# Questions for a Nanobody at the Gln63 Surface of VapC

## The target and its site

What are we trying to bind? The target is ribonuclease VapC from Bacteria, the toxin half of a toxin–antitoxin pair; the chain shown may be one domain of it.

Target sequence: MENRVVIDTSVFLAILLQENDAKQYRQALLDIHKALVSSATMVEMYIVVSHRLGAEGIILLNQMLASDLFEVKSVTPEQAEIAQNGYLRYGKGRDPAGLNFGDLFSYALAKQEDLPLLFKGFDFSKTDLQSAL

The site is mostly helical. Leu29, Leu30, Ile59, Leu60 and Met64 offer greasy surface, joined by Ile15, Leu16, Ala66 and Phe70. Gln63 sits among them as a polar contact point, while Arg26, Glu56 and Asp68 bring charge.

Every outcome in this document is computed, not measured in an experiment, and so is every structure. Whether any of these designs really binds is unknown.

The binder is a nanobody, numbered sequentially along its chain.

Starting binder sequence: QVQLQESGGGLVQAGGSLRLSCAASGSDLAQGNAGWYRQAPGKQREFVAISYKEGPPYAGSVKGRFTISRDNAKNTVYLQMNSLEPEDTAVYYCNVFEKGVLYWGQGTQVTVSA

Predicted structure:
């Protein structure tokens, strides 16, 4: 089996904005055959990138997403159920993980696929997901 | 570690042609998406072309006149620019997305005189 992960919005943003810690995410991706991304995560990325970087940012994001590295996955009813359970366990206001609405789609995809998640920050580190770092 | 070097710019009269090259080192362009962007003085950088495997998109202003291509054996991406117009005057930048990283070149000047 080829090495596969799910990737969260925070990592895409770190790469596009050339944030100080982007190097570690780039290195993690060197060993990855496929990075799965939720279609809901794509919506979030388009909104944030449009706001932060404008039209050029959207073109750059599309250039990244067109790579063979990424595989976009639809949100399914099974994922919605997993997300609901994830919210009950780890949601904002319920747990130190504090998963917000957007986080739940990355969570659900990683749980459904039984894959580690590549993310930035603390939210997911306090859940039952494996980190891809 | 990845470095991109553009070349092939210069001064050309309207209606002329130029071929820009972008050579990569420390990277394998066969594994990534490469693109060309340009920036005219006092303007924002704008998209020109991207080398997608399923067919390259072009900016509307250059469609039919410019062709992006690559030579993976030489680790180089090209922009063939035909029927040049003064409005094409800009610094042209290449970039590549490879394994989660977006790299930019230093740029090459293209000047199209009337």
């Amino acid at each position: 089996m080829e090495n596969r992960v799910v990737i969260d919005t925070s990592v895409f943003l770190a790469i596009l904005l050339q944030e100080n810690d982007a190097k570690q995410y780039r290195q993690a991706l060197l060993d990855i055959h496929k990075a799965l991304v939720s279609s809901a995560t794509m919506v979030e990325m388009y909104i944030v990138v449009s706001h932060r970087l404008g039209a050029e940012g959207i073109i750059l994001l599309n250039q990244m997403l067109a790579s063979d590295l990424f595989e976009v996955k639809s949100v399914t009813p099974e994922q919605a159920e997993i997300a609901q359970n994830g919210y009950l366990r780890y949601g904002k206001g319920r747990d130190p993980a504090g998963l917000n609405f957007g986080d739940l789609f990355s969570y659900a995809l990683a749980k459904q696929e039984d894959l580690p998640l590549l993310f930035k920050g603390f939210d997911f580190s306090k859940t039952d997901l494996q980190s891809a770092l | 570690q990845v470095q991109l070097q553009e070349s092939g710019g210069g001064l050309v009269q309207a209606g002329g042609s130029l071929r820009l090259s972008c050579a990569a080192s420390g990277s394998d362009l066969a594994q990534g998406n490469a693109g060309w962007y340009r920036q005219a003085p006092g303007k924002q950088r704008e998209f020109v072309a991207i080398s997608y495997k399923e067919g390259p998109p072009y900016a509307g202003s250059v469609k039919g006149r410019f062709t992006i291509s690559r030579d993976n054996a030489k680790n180089t991406v090209y922009l063939q620019m035909n029927s040049l117009e003064p409005e094409d005057t800009a610094v042209y930048y290449c970039n590549v997305f490879e394994k989660g990283v977006l790299y930019w070149g230093q740029g090459t000047q293209v000047t199209v005189s009337a």

How does it hold on? In the model, binder Asn33, Tyr37 and Asn95 hydrogen-bond with target Gln63. Arg45 forms a salt bridge with Glu56, and Lys53 forms one with Asp68. Phe97, in the third loop (CDR3), rests against Met64 and Phe70. This design is our first parent.

## G100V

Binder Gly100, in CDR3, has no side chain beyond hydrogen and only grazes target Ile15, Arg26 and Leu69. What might valine do there?

The variant ranks better and becomes the parent. Val100 now lies against Ile15, Arg26, Leu29, Met64 and Phe70. Nearby, Lys99 trades its contact with Leu30's side chain for one with Leu69, and hydrogen-bonds to the backbones of Leu29 and Leu30. The likely reason is that a nonpolar side chain covers greasy surface that glycine leaves open.

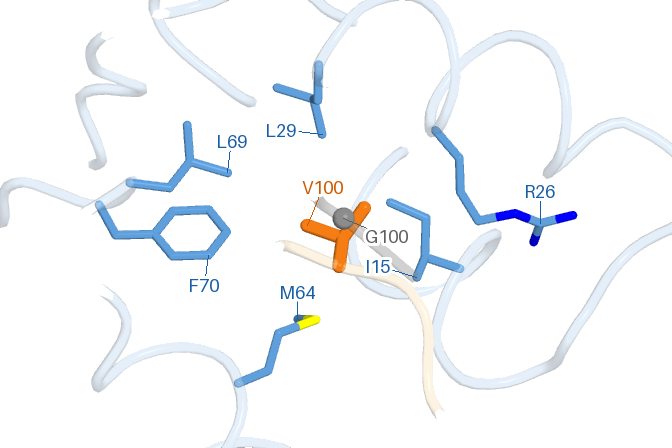
Close-up of G100V, with the old side chain gray, the new one orange, and target residues Ile15, Arg26, Leu29, Met64, Leu69 and Phe70 blue. Here and below, any dashes link polar atoms that lie close in one sampled model; the text counts only contacts that most of the models share.

## N33R, N95G and V100N

Three swaps arrive together. Asn33, in CDR1, hydrogen-bonds to Gln63 through its backbone and to Gln63's backbone through its side chain. Asn95 hydrogen-bonds to Gln63, and Val100 fills the greasy patch just described. Can the interface absorb all three changes?

Computed binding goes down by a wide margin, so the parent stays. The model gives no reliable placement for the new side chains, and no contacts can be read from it. Polar Asn100 is probably a poorer match for nonpolar neighbors, but the three effects cannot be separated.

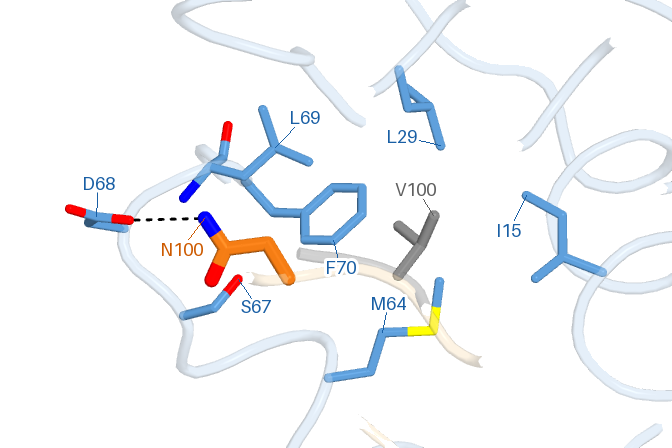
Close-up of V100N, with target residues Ile15, Leu29, Met64, Ser67, Asp68, Leu69 and Phe70.

## N33I, F97K and V100R

Asn33 and Val100 change again, now with Phe97, which in the parent touches Leu60, Gln63 and Met64. What if isoleucine replaces the asparagine, and positive charges replace the two nonpolar CDR3 side chains?

The variant scores far below the parent, which is kept. Again the predicted pose is too uncertain to supply contacts. Placing charge against a largely greasy surface is a plausible cost, though no single swap can be blamed.

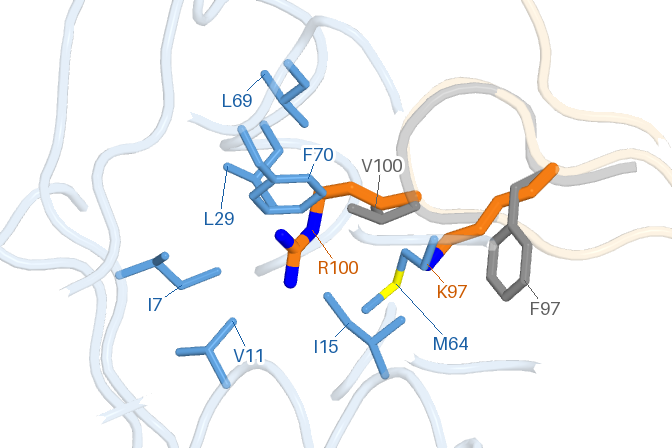
Close-up of V100R and F97K, laid onto the earlier design's pose, with target residues including Ile15, Leu29, Met64, Leu69 and Phe70.

## F97I

Now Phe97 changes alone. It touches Leu60, Gln63 and Met64; is any nonpolar side chain good enough?

This one ranks worse, and the parent holds. Ile97 still meets Gln63 and Met64 but no longer reaches Leu60. Elsewhere, Lys99 loses its hydrogen bond to Leu29's backbone, and Val100 loses Met64. Isoleucine is smaller and lacks an aromatic ring, which probably explains the thinner contact.

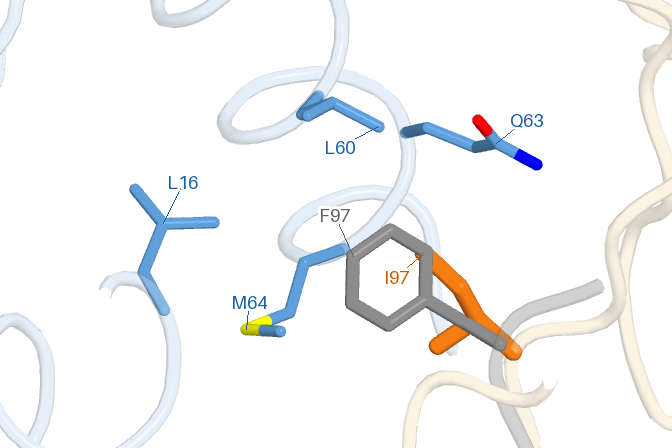
Close-up of F97I, with target residues Leu16, Leu60, Gln63 and Met64.

## I50V, Y52G and F97L

Two CDR2 residues join Phe97. Ile50 rests on Gln63, Tyr52 covers Gln63 and Ala66, and Phe97 spans Leu60, Gln63 and Met64. What happens when all three side chains shrink?

The combination is computed to be strongly unfavorable, and the parent remains. No dependable contacts emerge. Lost bulk is a reasonable suspicion, especially where glycine removes the whole tyrosine side chain, but the shares are unknown.

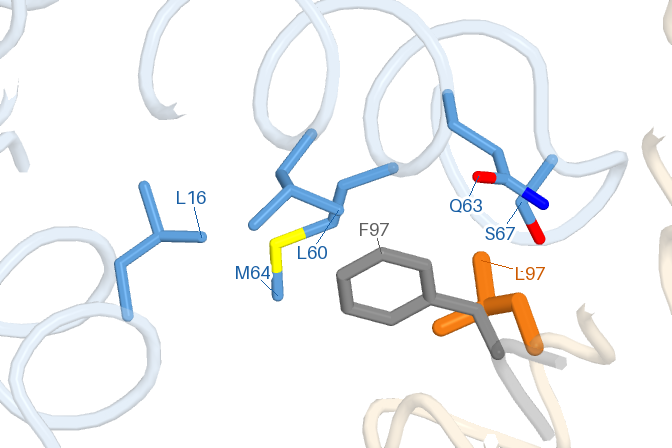
Close-up of F97L, with target residues Leu16, Leu60, Gln63, Met64 and Ser67.

## N33S, F97R and V101R

In the parent, Asn33 has its paired hydrogen bonds with Gln63, Phe97 its contacts with Leu60, Gln63 and Met64, and Val101 a contact with target Arg26. Could serine at 33 and arginine at both 97 and 101 serve instead?

Computed binding goes down sharply; we keep the parent. The new arrangement cannot be modelled with confidence. Arg101 would bring positive charge toward Arg26, so repulsion is possible, but the other two swaps may matter as much.

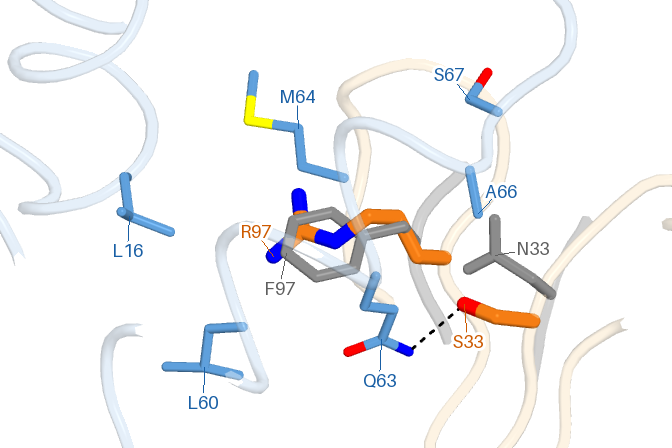
Close-up of F97R and N33S, with target residues Leu16, Leu60, Gln63, Met64, Ala66 and Ser67.

## V101T

Take position 101 alone. Val101 touches target Arg26; what does threonine, similar in size but more polar, do?

It scores above the parent and replaces it. Thr101 keeps the Arg26 contact, and Tyr52 gains a hydrogen bond to Gln63's backbone. Threonine's polarity may suit a charged neighbor better, though the contacts at 101 hardly change and do not settle the matter.

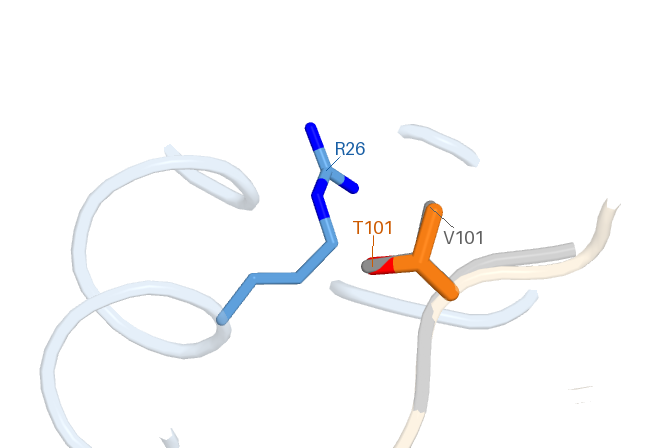
Close-up of V101T, with target residue Arg26.

## Y52R

In this parent, Tyr52 hydrogen-bonds to the backbones of Asn62 and Gln63 and lies against Gln63 and Ala66. Can a long, charged arginine take over?

No: the variant ranks far worse, and the parent is unchanged. Its contacts cannot be assigned reliably. Arginine can hydrogen-bond, so the likelier problem is its charge beside nonpolar Ala66.

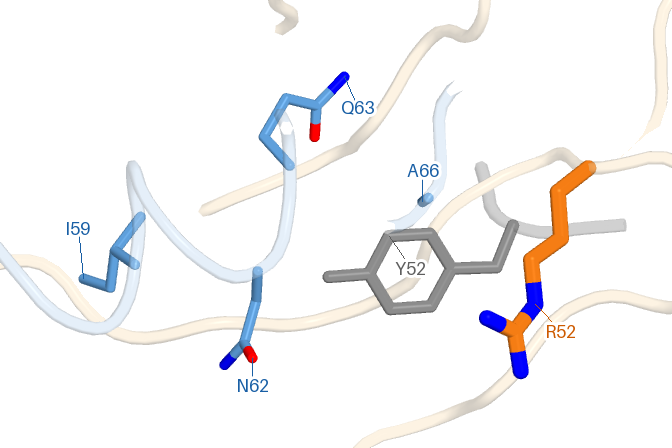
Close-up of Y52R, with target residues Ile59, Asn62, Gln63 and Ala66.

## N33L

Asn33's backbone still hydrogen-bonds to Gln63, while its side chain now hydrogen-bonds to Ala66's backbone and touches Ala66. Does leucine gain more from greasy contact than it gives up in polarity?

The prediction says not, since this variant scores below the parent, which we retain. Leu33 keeps the backbone hydrogen bond and touches Gln63 and Ala66. Yet Tyr37 loses Ile59 and Leu60, and Arg45 loses its salt bridge with Glu56. A leucine side chain cannot hydrogen-bond, which is the likely cost.

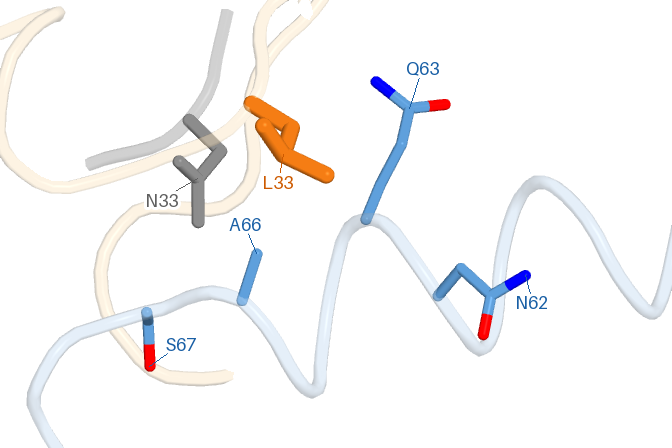
Close-up of N33L, with target residues Asn62, Gln63, Ala66 and Ser67.

## I50L, Y52L and K99V

Here Ile50 touches Gln63. Tyr52 hydrogen-bonds to the backbones of Asn62 and Gln63 and touches Gln63 and Ala66. Lys99 hydrogen-bonds to Ile32's backbone and touches Leu69. What if all three become simple nonpolar residues?

Together they are computed to be favorable, and the variant becomes the parent. Leu50 reaches Ile59 as well as Gln63, Leu52 keeps only Ala66, and Val99 meets Leu30. Asn33 also gains contact with Gln63, and Tyr37 with Glu56. Better nonpolar matching may outweigh the lost hydrogen bonds, but the credit belongs to the trio.

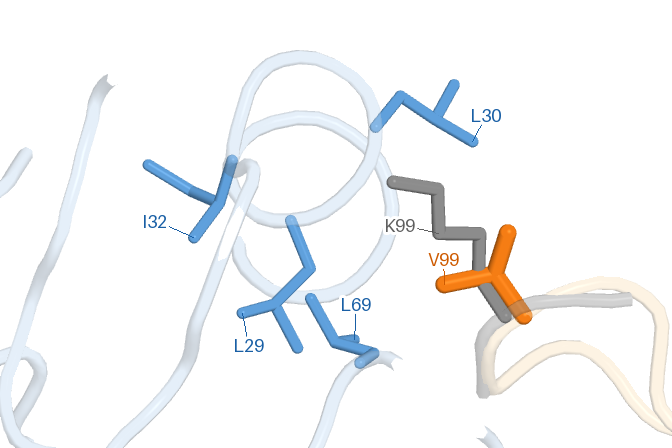
Close-up of K99V, with target residues Leu29, Leu30, Ile32 and Leu69.

## N95P

Asn95 hydrogen-bonds to Gln63. Would proline be tolerated there?

Computed binding goes down steeply, and the parent stays. The pose is too uncertain to show what Pro95 touches. Proline's side chain cannot hydrogen-bond, so losing the link to Gln63 is a likely cause.

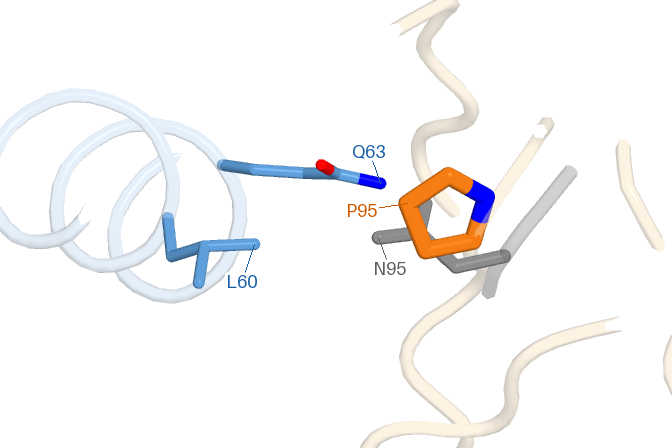
Close-up of N95P, with target residues Leu60 and Gln63.

## G35H

Gly35, in CDR1, makes only marginal contact with Gln63. Is there room for histidine?

Apparently not: the variant ranks far below the parent, which carries on. No firm contacts can be read. Histidine is much larger than glycine, so crowding is a fair guess, but the model does not show it.

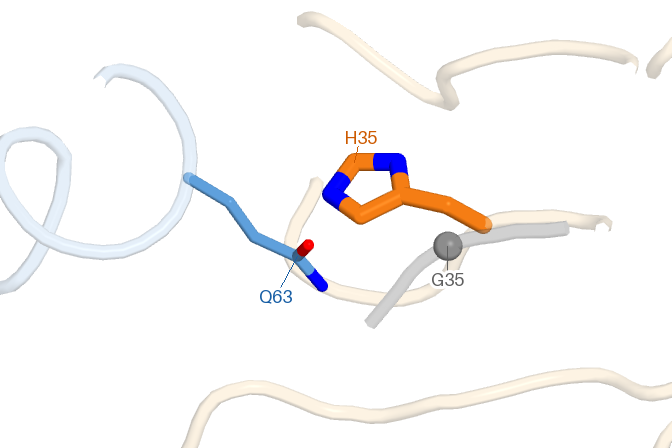
Close-up of G35H, with target residue Gln63.

## N33Y, L50Y and N95Y

Asn33 and Asn95 both hydrogen-bond with Gln63, and Leu50 touches Ile59 and Gln63. Can three tyrosines, both aromatic and polar, do these jobs?

The set is computed to be highly unfavorable, leaving the parent in place. Its side chains have no trustworthy positions. Added bulk may be the trouble, but which tyrosine matters most stays open.

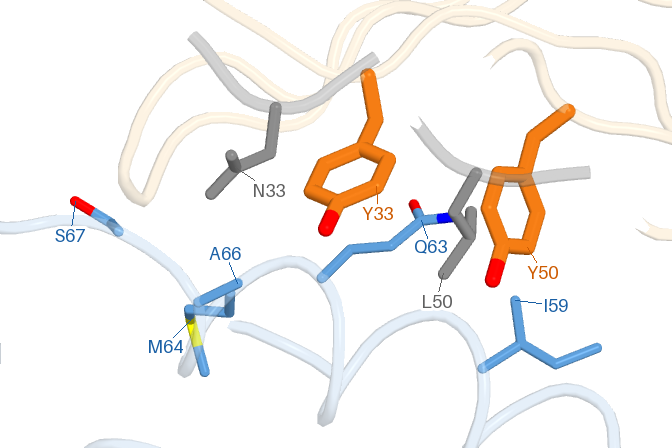
Close-up of N33Y and L50Y, with target residues Ile59, Gln63, Met64, Ala66 and Ser67.

## N33I

Asn33 now has both hydrogen bonds with Gln63 and touches Gln63 and Ala66. How does isoleucine fare there on its own?

It scores far below the parent, so nothing is carried forward. The model cannot place Ile33 confidently. Like leucine, isoleucine has no side-chain hydrogen bond to offer, a likely part of the loss.

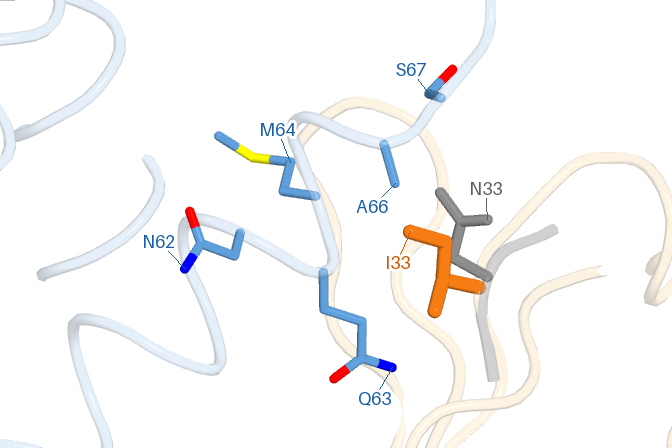
Close-up of N33I, laid onto the earlier design's pose, with target residues Asn62, Gln63, Met64, Ala66 and Ser67.

## V100A

Val100 touches Ile15, Arg26, Leu29, Met64 and Phe70. Is the smaller alanine enough?

The variant ranks far worse, and the parent stands. Ala100 keeps Ile15 and Arg26 but loses the other three. Phe97 gains Ser67 but loses Leu60, Asn33 loses Gln63's side-chain contact, and Leu50 loses Ile59. Alanine is probably too small to fill the space.

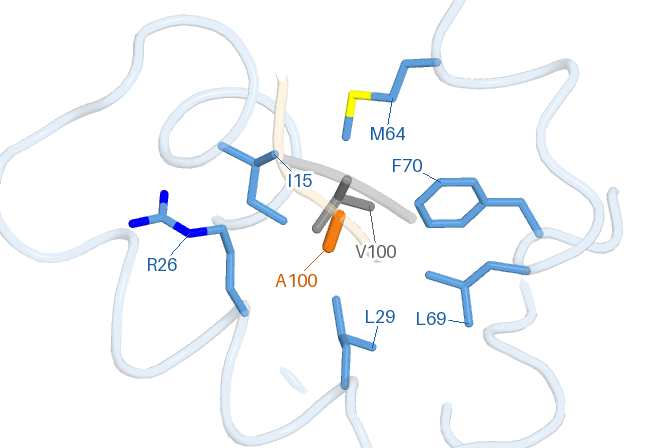
Close-up of V100A, with target residues Ile15, Arg26, Leu29, Met64, Leu69 and Phe70.

## The design that stands

Which design is best overall? It is the parent carrying G100V, V101T, I50L, Y52L and K99V. It is computed to bind far better than the start, with moderate confidence in its predicted interface.

Final binder sequence: QVQLQESGGGLVQAGGSLRLSCAASGSDLAQGNAGWYRQAPGKQREFVALSLKEGPPYAGSVKGRFTISRDNAKNTVYLQMNSLEPEDTAVYYCNVFEVVTLYWGQGTQVTVSA

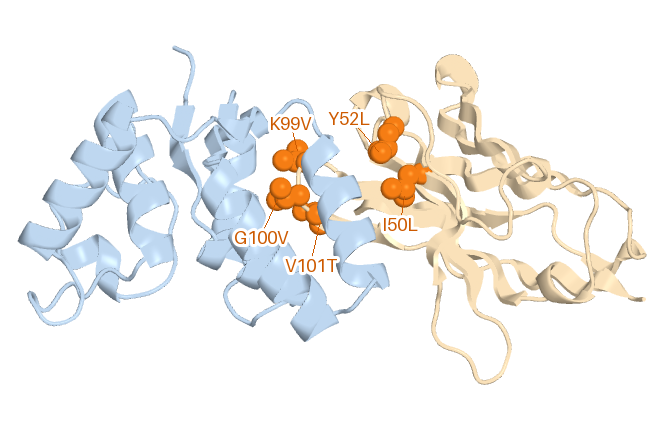
The whole final complex, with the target pale blue, the binder pale orange, and the side chains that differ from the start as orange spheres.

## What this target wants from a binder

What do the predictions favor? First, polar partners for target Gln63. Keep asparagine at binder position 33: leucine and isoleucine each lose out alone, and arginine, serine and tyrosine fail in combinations. Keep Asn95 too; proline alone is strongly disfavored, while glycine and tyrosine were tried only alongside other swaps.

Second, nonpolar side chains of the right size. Valine at 100 outranks both glycine and alanine, and phenylalanine at 97 outranks isoleucine. Charge at either position appears only in losing combinations, so caution there is sensible but unproven. Leucine at 50 and 52 and valine at 99 are favored as a set. At 52, arginine alone is a poor choice.

Third, respect for the neighbors. Threonine suits position 101 beside target Arg26, whereas arginine there is doubtful, and Gly35 is best left small. Tyr37, Phe47, Leu102 and Trp104 support the greasy contacts, while Arg45 and Lys53 pair with Glu56 and Asp68. None of these six was varied, so keeping them is the cautious choice rather than a tested rule.